Tuning a nanobody against a RidA family protein

The starting design is a 116-residue nanobody that lays all three CDR loops across helices and neighbouring loops of its target, a RidA family protein from an unclassified Ramlibacter.

Target sequence: MSIEKIQVGNALDVNKRGTTSVPAAAANGLVYTYGITAIDPQKGGVIAGDIETQTRRVLDNLQMALQAAGSSLSQAVYTTVYLRDIRGDYAGFNKAYDDYFGSNPIPRTVVQAVIRSPDARVQIQIVALQGAGKGGQ

Starting nanobody: EVQLVESGGGLVQAGGSLRLSCAASGSTVSDYLTGWYRQAPGKQRVVVASILSDGGTAYSNSVKGRFTISRDNAKNTVYLQMNSLKPEDTAVYYCWLPSRGLKDYWGQGTQVTVSS

Predicted starting complex, target first:
């Protein structure tokens, strides 16, 4: 019936220019995250590292955002992945991604894009089921 | 099979300290994000502190500067050091971690009560 806007309580709630962002929203039993990059969730800023390092950080950041919404990566329905350099990074991205999703694969889209944060090699957004029984959101 | 055993809760006066431990078996505490959550009576379970797979940490604003999350990979254990405790920190504290395949596991909870 309504849209619940989710704050995580860390740097995921603040965009690069210091204004409020909405890391996730919930409606009709689903959670939608924004495009998450490999930021430091306490300090902000994209961490240094190769595609494997950044992919793992992105997935951990997504887990934080989903948990704040009463969800988790285990409830993910669909991922959309943007790679800065798909030809160079696809294999390394998949190595890290499959550590998380390889034994429980879900539908995904993986494409190349110009990512707004210049240090980001990867950006991911997720649709997930919102959990019941976790005390809400 | 994954099991999480929390310990270290109890009754403490405001301003005091407690250290919570979460010993894991059947999953590795450093493979993924893990963390501590709390649930006060009549409230939602909320995140308190997280430690990311690469060792980075994040804290809720209500505990930043007072609580420290850490882990000991050799003991497969996650800790929450709680200093400068306040009555509003009273809650059941849960550890959480995923396993391979991204199944979520929660401990049974440990009660922390902070008296004024």
């Amino acid at each position: 019936m309504s849209i619940e806007k989710i704050q995580v309580g860390n740097a995921l709630d603040v965009n690069k220019r210091g204004t409020t962002s909405v890391p996730a929203a919930a409606a009709n039993g689903l959670v939608y995250t924004y495009g998450i990059t490999a930021i430091d969730p306490q300090k902000g800023g994209v961490i240094a590292g190769d595609i494997e390092t950044q992919t793992r950080r992105v997935l951990d950041n997504l887990q934080m955002a989903l948990q704040a919404a009463g969800s988790s990566l285990s409830q993910a329905v669909y991922t959309t992945v943007y790679l800065r350099d798909i030809r160079g990074d696809y294999a390394g991205f998949n190595k890290a991604y499959d550590d998380y999703f390889g034994s429980n694969p879900i539908p995904r889209t993986v494409v190349q894009a110009v990512i707004r944060s210049p240090d980001a090699r990867v950006q991911i957004q997720i649709v997930a089921l919102q959990g019941a029984g976790k005390g809400g959101q | 099979e994954v099991q999480l055993v929390e310990s270290g809760g109890g009754l403490v006066q405001a301003g005091g300290s407690l250290r919570l431990s979460c010993a894991a078996s059947g999953s590795t505490v450093s493979d993924y994000l893990t963390g501590w959550y709390r649930q006060a009576p009549g409230k939602q379970r909320v995140v308190v502190a997280s430690i990311l797979s690469d060792g980075g940490t994040a804290y809720s604003n209500s505990v930043k500067g007072r609580f420290t999350i850490s882990r000991d990979n050799a003991k497969n254990t996650v800790y929450l050091q709680m200093n400068s405790l306040k009555p509003e920190d009273t809650a059941v504290y849960y550890c959480w971690l995923p396993s391979r395949g991204l199944k979520d596991y929660w401990g049974q909870g440990t009660q922390v009560t902070v008296s004024s």

All structures and binding changes here are computed, not measured. Numbering runs sequentially along each chain, without an antibody scheme.

The nanobody's Leu33, Leu52 and Ser53 gather around target Asp60, and its Asp54 forms a salt bridge with target Arg57. In CDR3, Leu102 rests against target Leu73, Ser74, Tyr100 and Phe101. Each candidate makes its swaps in the best nanobody so far, the incumbent.

Will the modelled target be bound less tightly with phenylalanine in place of Leu33, alanine in place of Ser50, glutamine in place of Leu52 and tyrosine in place of Asp104?

Prediction: Yes, far less tightly. Both leucines lie against target Met64 in the incumbent. Enlarging one and making the other polar may spoil that fit, but the candidate has no reliable pose to check.

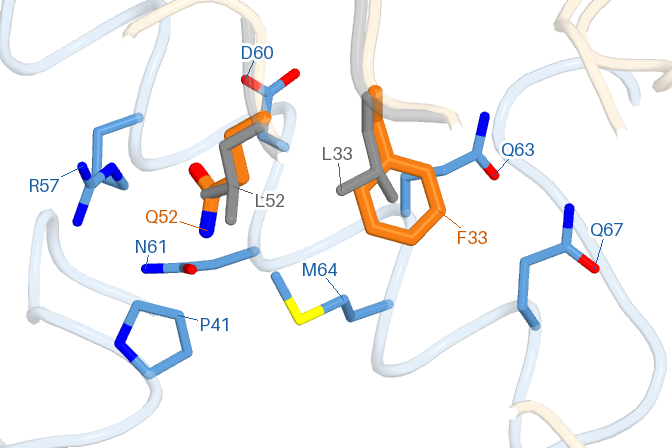
Phe33 and Gln52 are overlaid on the earlier pose near target Asp60 and Met64, with old side chains gray, new ones orange and target residues blue. Here and below, any dashes link polar atoms that lie close in one sampled model; a bond that most other predictions lack is treated as absent in the text.

Does a candidate with isoleucine in place of Leu52, methionine in place of Thr57 and glutamate in place of Asp104 retain less predicted affinity than the incumbent?

Prediction: Yes, far less. Ile52 keeps target Arg57 and Asp60 but loses Pro41 and Met64, perhaps because it branches closer to the backbone. Met57, like threonine, only grazes target Gln42. CDR3 gains hydrogen bonds, including Glu104's to target Gln63, but binder Tyr32 loses its contacts and Ser53 its backbone bond to target Asp60.

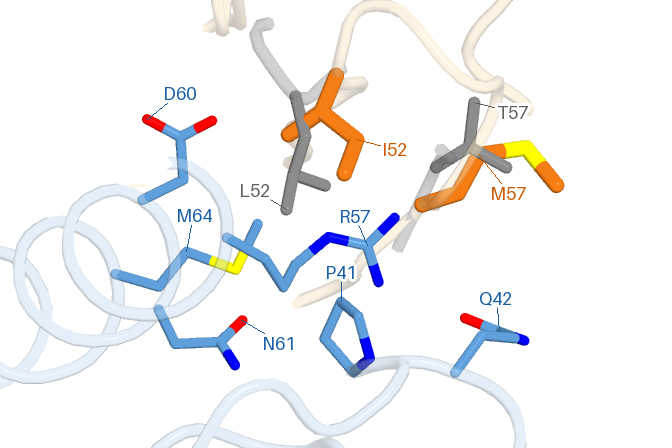
Ile52 and Met57 appear with target Pro41, Gln42, Arg57, Asp60 and Met64.

How would you describe the predicted impact on binding of phenylalanine in place of Leu33, tryptophan in place of Gly56 and asparagine in place of Ala58?

Prediction: Strongly negative, most likely. The incumbent's small Ala58 fits against target Pro41 and Met64. All three swaps add bulk, so crowding is plausible, though no dependable pose emerges.

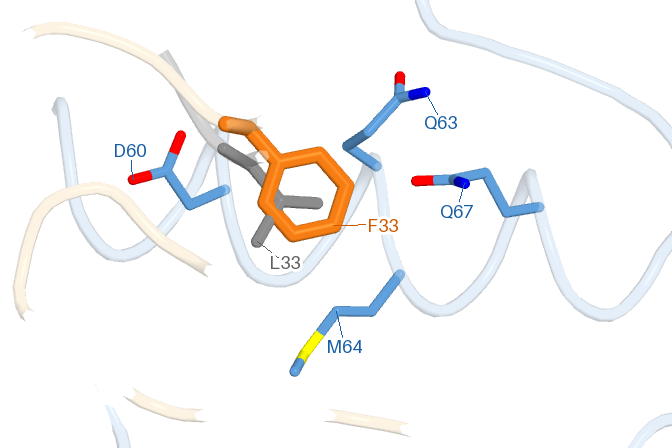
The Phe33 swap is shown with target Asp60, Gln63, Met64 and Gln67.

Is a candidate with serine in place of Leu33, valine in place of Ala58 and tyrosine in place of Asp104 a poorer predicted binder than the incumbent?

Prediction: Yes, a much poorer one. Its placement is uncertain. Serine offers little to replace leucine's packing against target Gln63 and Met64, and tyrosine may not reproduce aspartate's hydrogen bonds to target Ser72 and Ser74.

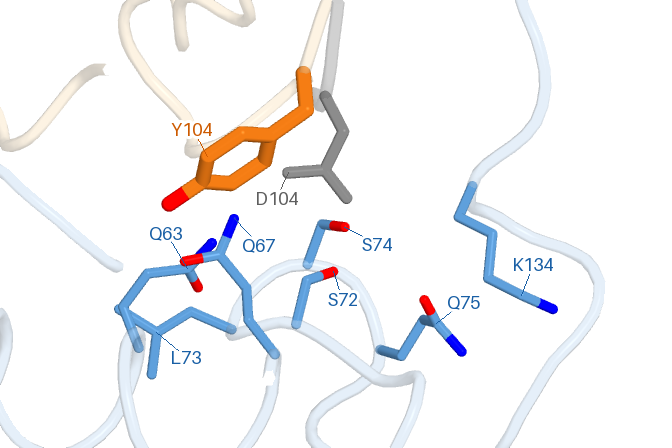
The Tyr104 swap appears with target Gln67, Ser72 and Ser74.

Will the modelled target be bound less tightly with arginine in place of Ser53, leucine in place of Gly101 and methionine in place of Leu102?

Prediction: Yes, much less tightly. Ser53 normally hydrogen-bonds to target Asp60, and Gly101's backbone to target Ser103. Larger residues may obstruct such close approaches, although the new contacts are unresolved.

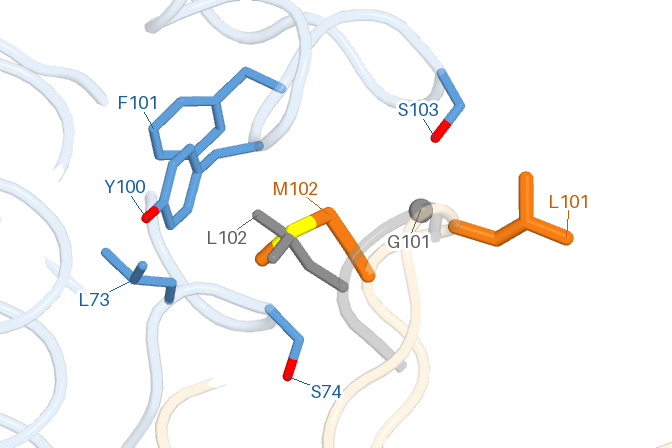
Leu101 and Met102 are shown with target Leu73, Tyr100, Phe101 and Ser103.

Does a candidate with serine in place of Leu33, glycine in place of Ser53, isoleucine in place of Thr57 and phenylalanine in place of Leu102 retain less predicted affinity?

Prediction: Yes, far less. Glycine removes the hydroxyl that bonds to target Asp60, and phenylalanine may overfill the patch around target Leu73. Without a trustworthy pose, both explanations are guesses.

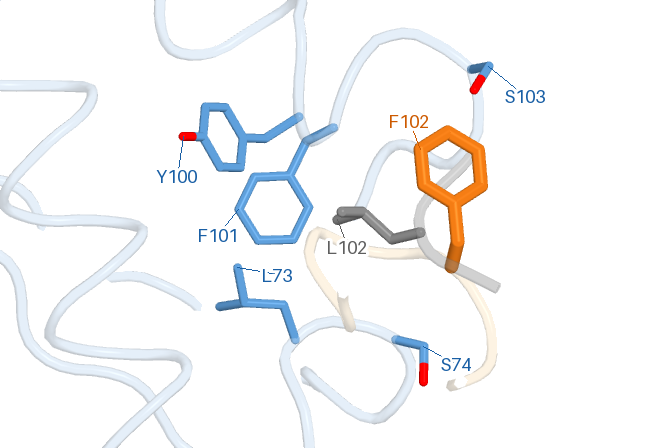
Phe102 is overlaid on the earlier pose beside target Leu73, Tyr100 and Phe101.

What is the expected impact on binding of methionine in place of Tyr32, valine in place of Leu52, aspartate in place of Ser53 and threonine in place of Leu102?

Prediction: Very negative, most likely. No convincing complex forms in the model. Aspartate would bring negative charge to serine's spot beside target Asp60, and shortening both leucines probably costs packing.

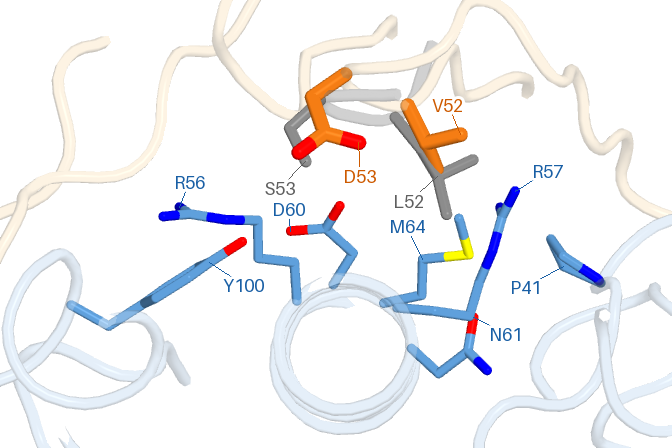
Val52 and Asp53 appear with target Pro41, Arg57, Asp60 and Met64.

Is the nanobody a poorer predicted binder with isoleucine in place of Leu33, arginine in place of Ser53, glycine in place of Ala58 and threonine in place of Leu102?

Prediction: Yes, far poorer. The hydroxyl facing target Asp60 goes again, as does the methyl against target Pro41 and Met64. Either loss could matter, but the pose is too uncertain to say.

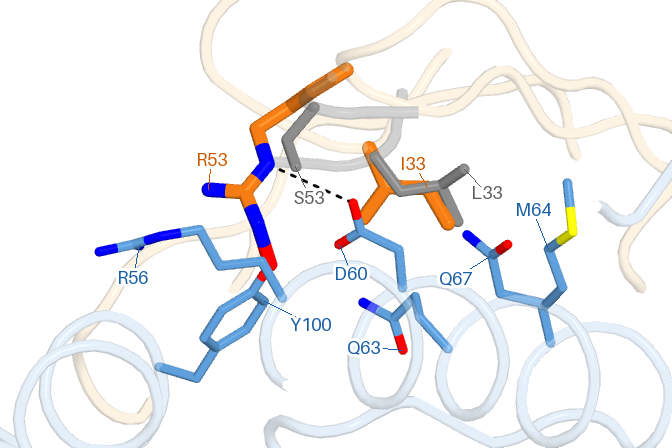
Ile33 and Arg53 are shown with target Arg56, Asp60, Gln63 and Met64.

Will the modelled target be held less tightly with glycine in place of Ser53, glutamate in place of Asp54 and aspartate in place of Tyr59?

Prediction: Yes, far less tightly. The original residues bond to target Asp60, Arg57 and Gln42, respectively. Glutamate keeps the charge, but its extra length beside a flexible glycine may unsettle CDR2. The candidate cannot be placed reliably, and the starting design remains the incumbent.

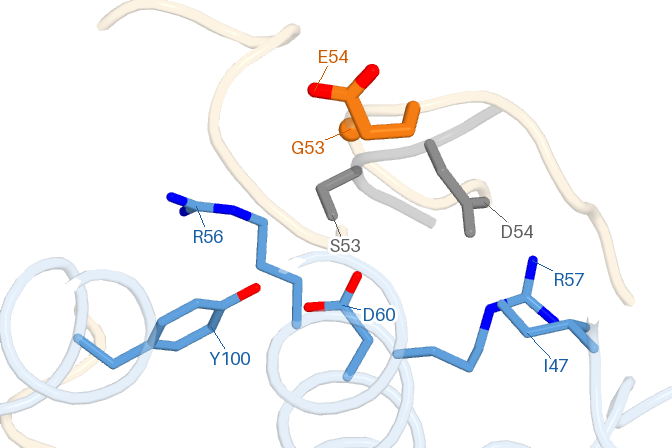
Gly53 and Glu54 are overlaid on the earlier pose near target Arg56, Arg57 and Asp60.

Does a candidate with arginine in place of Tyr32 retain less predicted affinity than the incumbent?

Prediction: No, it holds more. Tyrosine touches target Tyr100 and bonds to the backbone of target Asp99, whereas arginine finds no lasting partner. CDR3's contacts shift: Pro98 takes over from Trp96 at target Gln63, Arg100 meets target Tyr100 and replaces Gly101 at target Ser103, and Leu102 leaves target Leu73. Positive charge may suit the nearby target Asp60 and Asp99, but the contacts do not clearly explain the gain. Arg32 is carried forward.

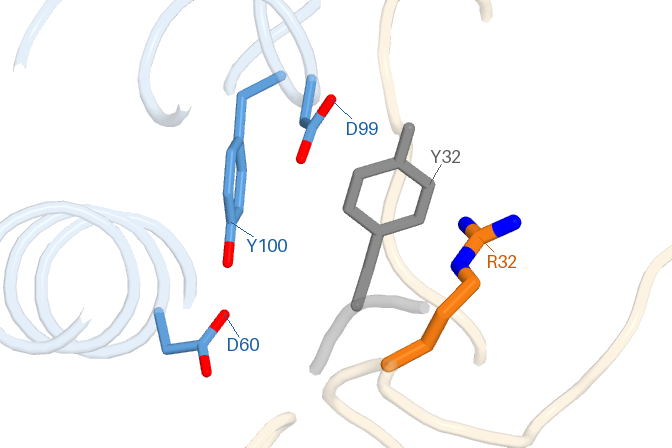
The Arg32 swap appears with target Asp60, Asp99 and Tyr100.

How would you describe the predicted impact on binding of isoleucine in place of Val29, alanine in place of Thr57 and glutamate in place of Asp104?

Prediction: Negative, most likely. The pose shifts and Ala57's backbone bonds to target Asn10, while Ile29 and Glu104 make little or no contact. Binder Ser53 loses its bonds to target Asp60, and binder Asp54 approaches the like-charged target Asp40. Those costs probably outweigh the gains, and the incumbent stays.

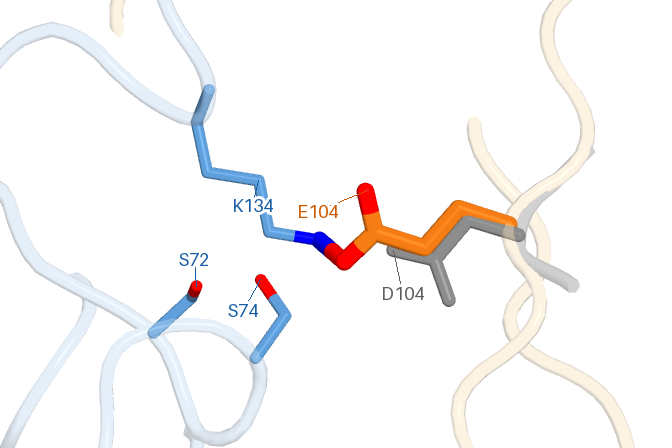
The Glu104 swap is shown near target Ser72, Ser74 and Lys134, with the old binder overlaid on the new pose.

Is a candidate with glycine in place of Asp31, methionine in place of Thr34, leucine in place of Pro98 and glutamate in place of Asp104 a poorer predicted binder?

Prediction: No, a better one. The incumbent's Asp104 only brushes the target, while the longer glutamate hydrogen-bonds to target Gln67. Leu98 keeps proline's contact with target Gln63, and positions 31 and 34 still have no steady partners. Elsewhere in the binder, Trp96 and Leu102 gain packing while Leu33 and Arg100 lose contacts. No swap can be credited alone, especially as Glu104 also appears in losing candidates. All four are kept.

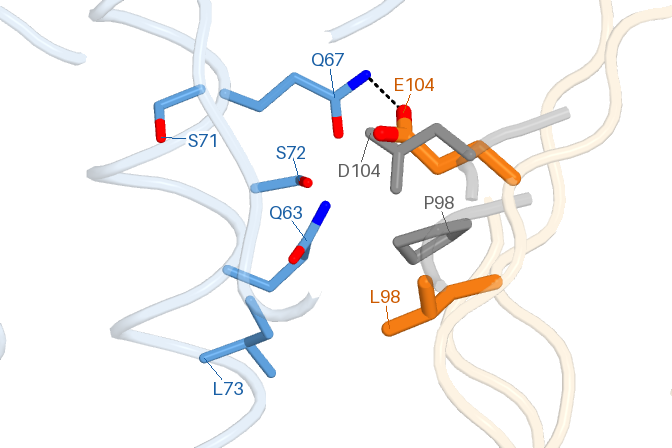
Leu98 and Glu104 appear with target Gln63, Gln67 and Ser72.

Will the modelled target be bound less tightly with valine in place of Leu102?

Prediction: No, about equally tightly. The shorter valine still meets target Leu73, Ser74 and Tyr100 but misses Phe101. A new backbone hydrogen bond between binder Gly101 and target Tyr100 may compensate. The incumbent keeps its leucine.

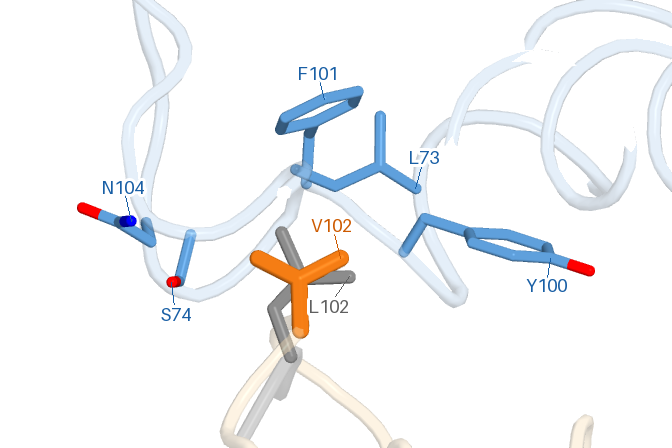
The Val102 swap is shown with target Leu73, Ser74, Tyr100 and Phe101.

Does a candidate with serine in place of Thr28, glycine in place of Ser99 and valine in place of Leu102 retain less predicted affinity?

Prediction: No, it holds more. Valine now keeps all of leucine's partners, and both it and Gly101 bond backbone to backbone with target Tyr100. Binder Arg32 gains a salt bridge to target Asp99, Leu98 moves from target Gln63 to Tyr100, and Trp96 leaves target Gln67. Positions 28 and 99 make no stable contact before or after. Since valine alone is neutral, glycine's flexibility may help CDR3 settle, though Ser28 could also contribute. All three swaps are kept.

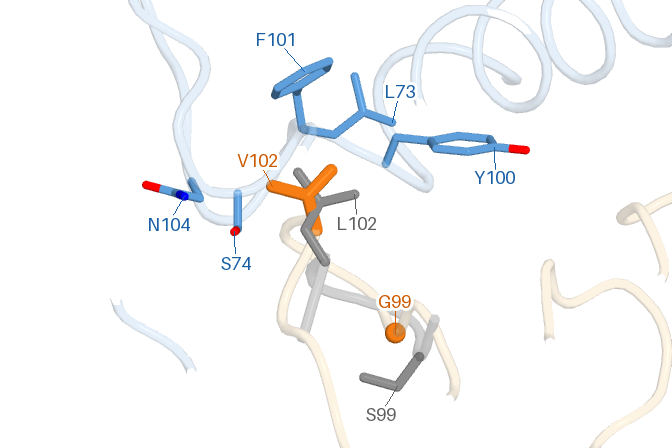
Gly99 and Val102 appear with target Leu73, Tyr100 and Phe101.

What is the expected impact on binding of phenylalanine in place of Arg32, glutamate in place of Leu52, tyrosine in place of Ser53 and aspartate in place of Gly56?

Prediction: Strongly negative, most likely. Phenylalanine cannot keep the salt bridge to target Asp99, and target Asp60 would face an acid and a bulky ring where leucine and serine fit. No credible pose is available to test this reading, and the incumbent stays.

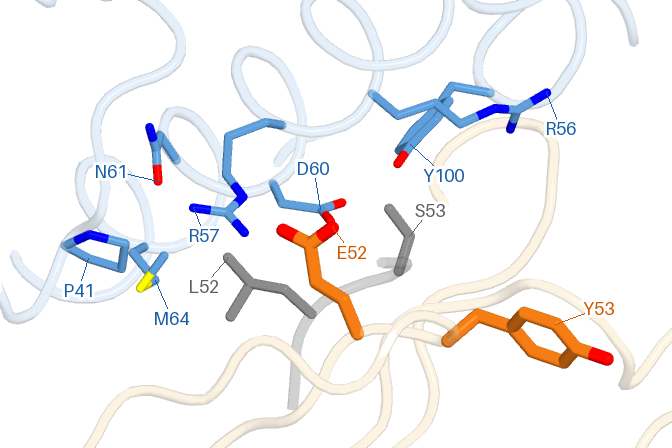
Glu52 and Tyr53 are overlaid on the earlier pose near target Arg57, Asp60 and Met64.

The best design overall carries Ser28, Gly31, Arg32, Met34, Leu98, Gly99, Val102 and Glu104. It is predicted to bind far better than the start, with a confidently modelled interface.

Final nanobody: EVQLVESGGGLVQAGGSLRLSCAASGSSVSGRLMGWYRQAPGKQRVVVASILSDGGTAYSNSVKGRFTISRDNAKNTVYLQMNSLKPEDTAVYYCWLLGRGVKEYWGQGTQVTVSS

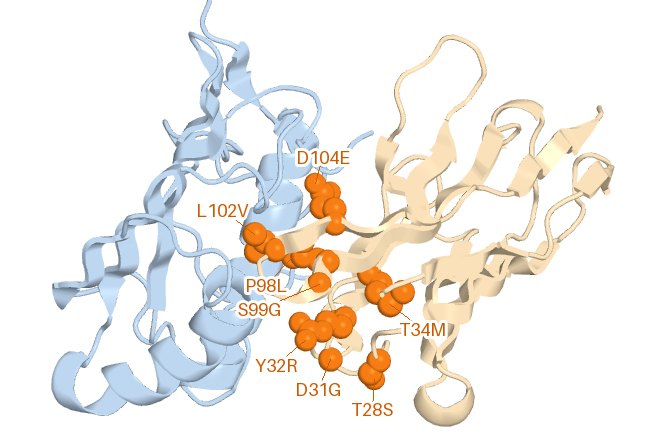
The final complex shows the target in pale blue and the binder in pale orange, with changed side chains as orange spheres.

The predictions favor preserving the binder's fit around target Asp60: leucines at 33 and 52 for packing, a small hydrogen-bonding serine at 53, and aspartate at 54 opposite target Arg57. Every candidate that alters this group fares far worse, though always with several swaps at once.

They leave more freedom elsewhere in CDR1 and in CDR3. In the favored design, binder Arg32 and Arg100 pair with target Asp99, Leu98 lies against target Tyr100, and Gly101 supplies backbone hydrogen bonds. Position 102 suits a modest aliphatic side chain, leucine or valine, against target Leu73, Tyr100 and Phe101, while Glu104 ends up bonding to target Ser72 and Ser74. The predictions argue against crowding the small CDR2 residues, making the packing positions polar, or bringing negative charge close to target Asp40 or Asp60.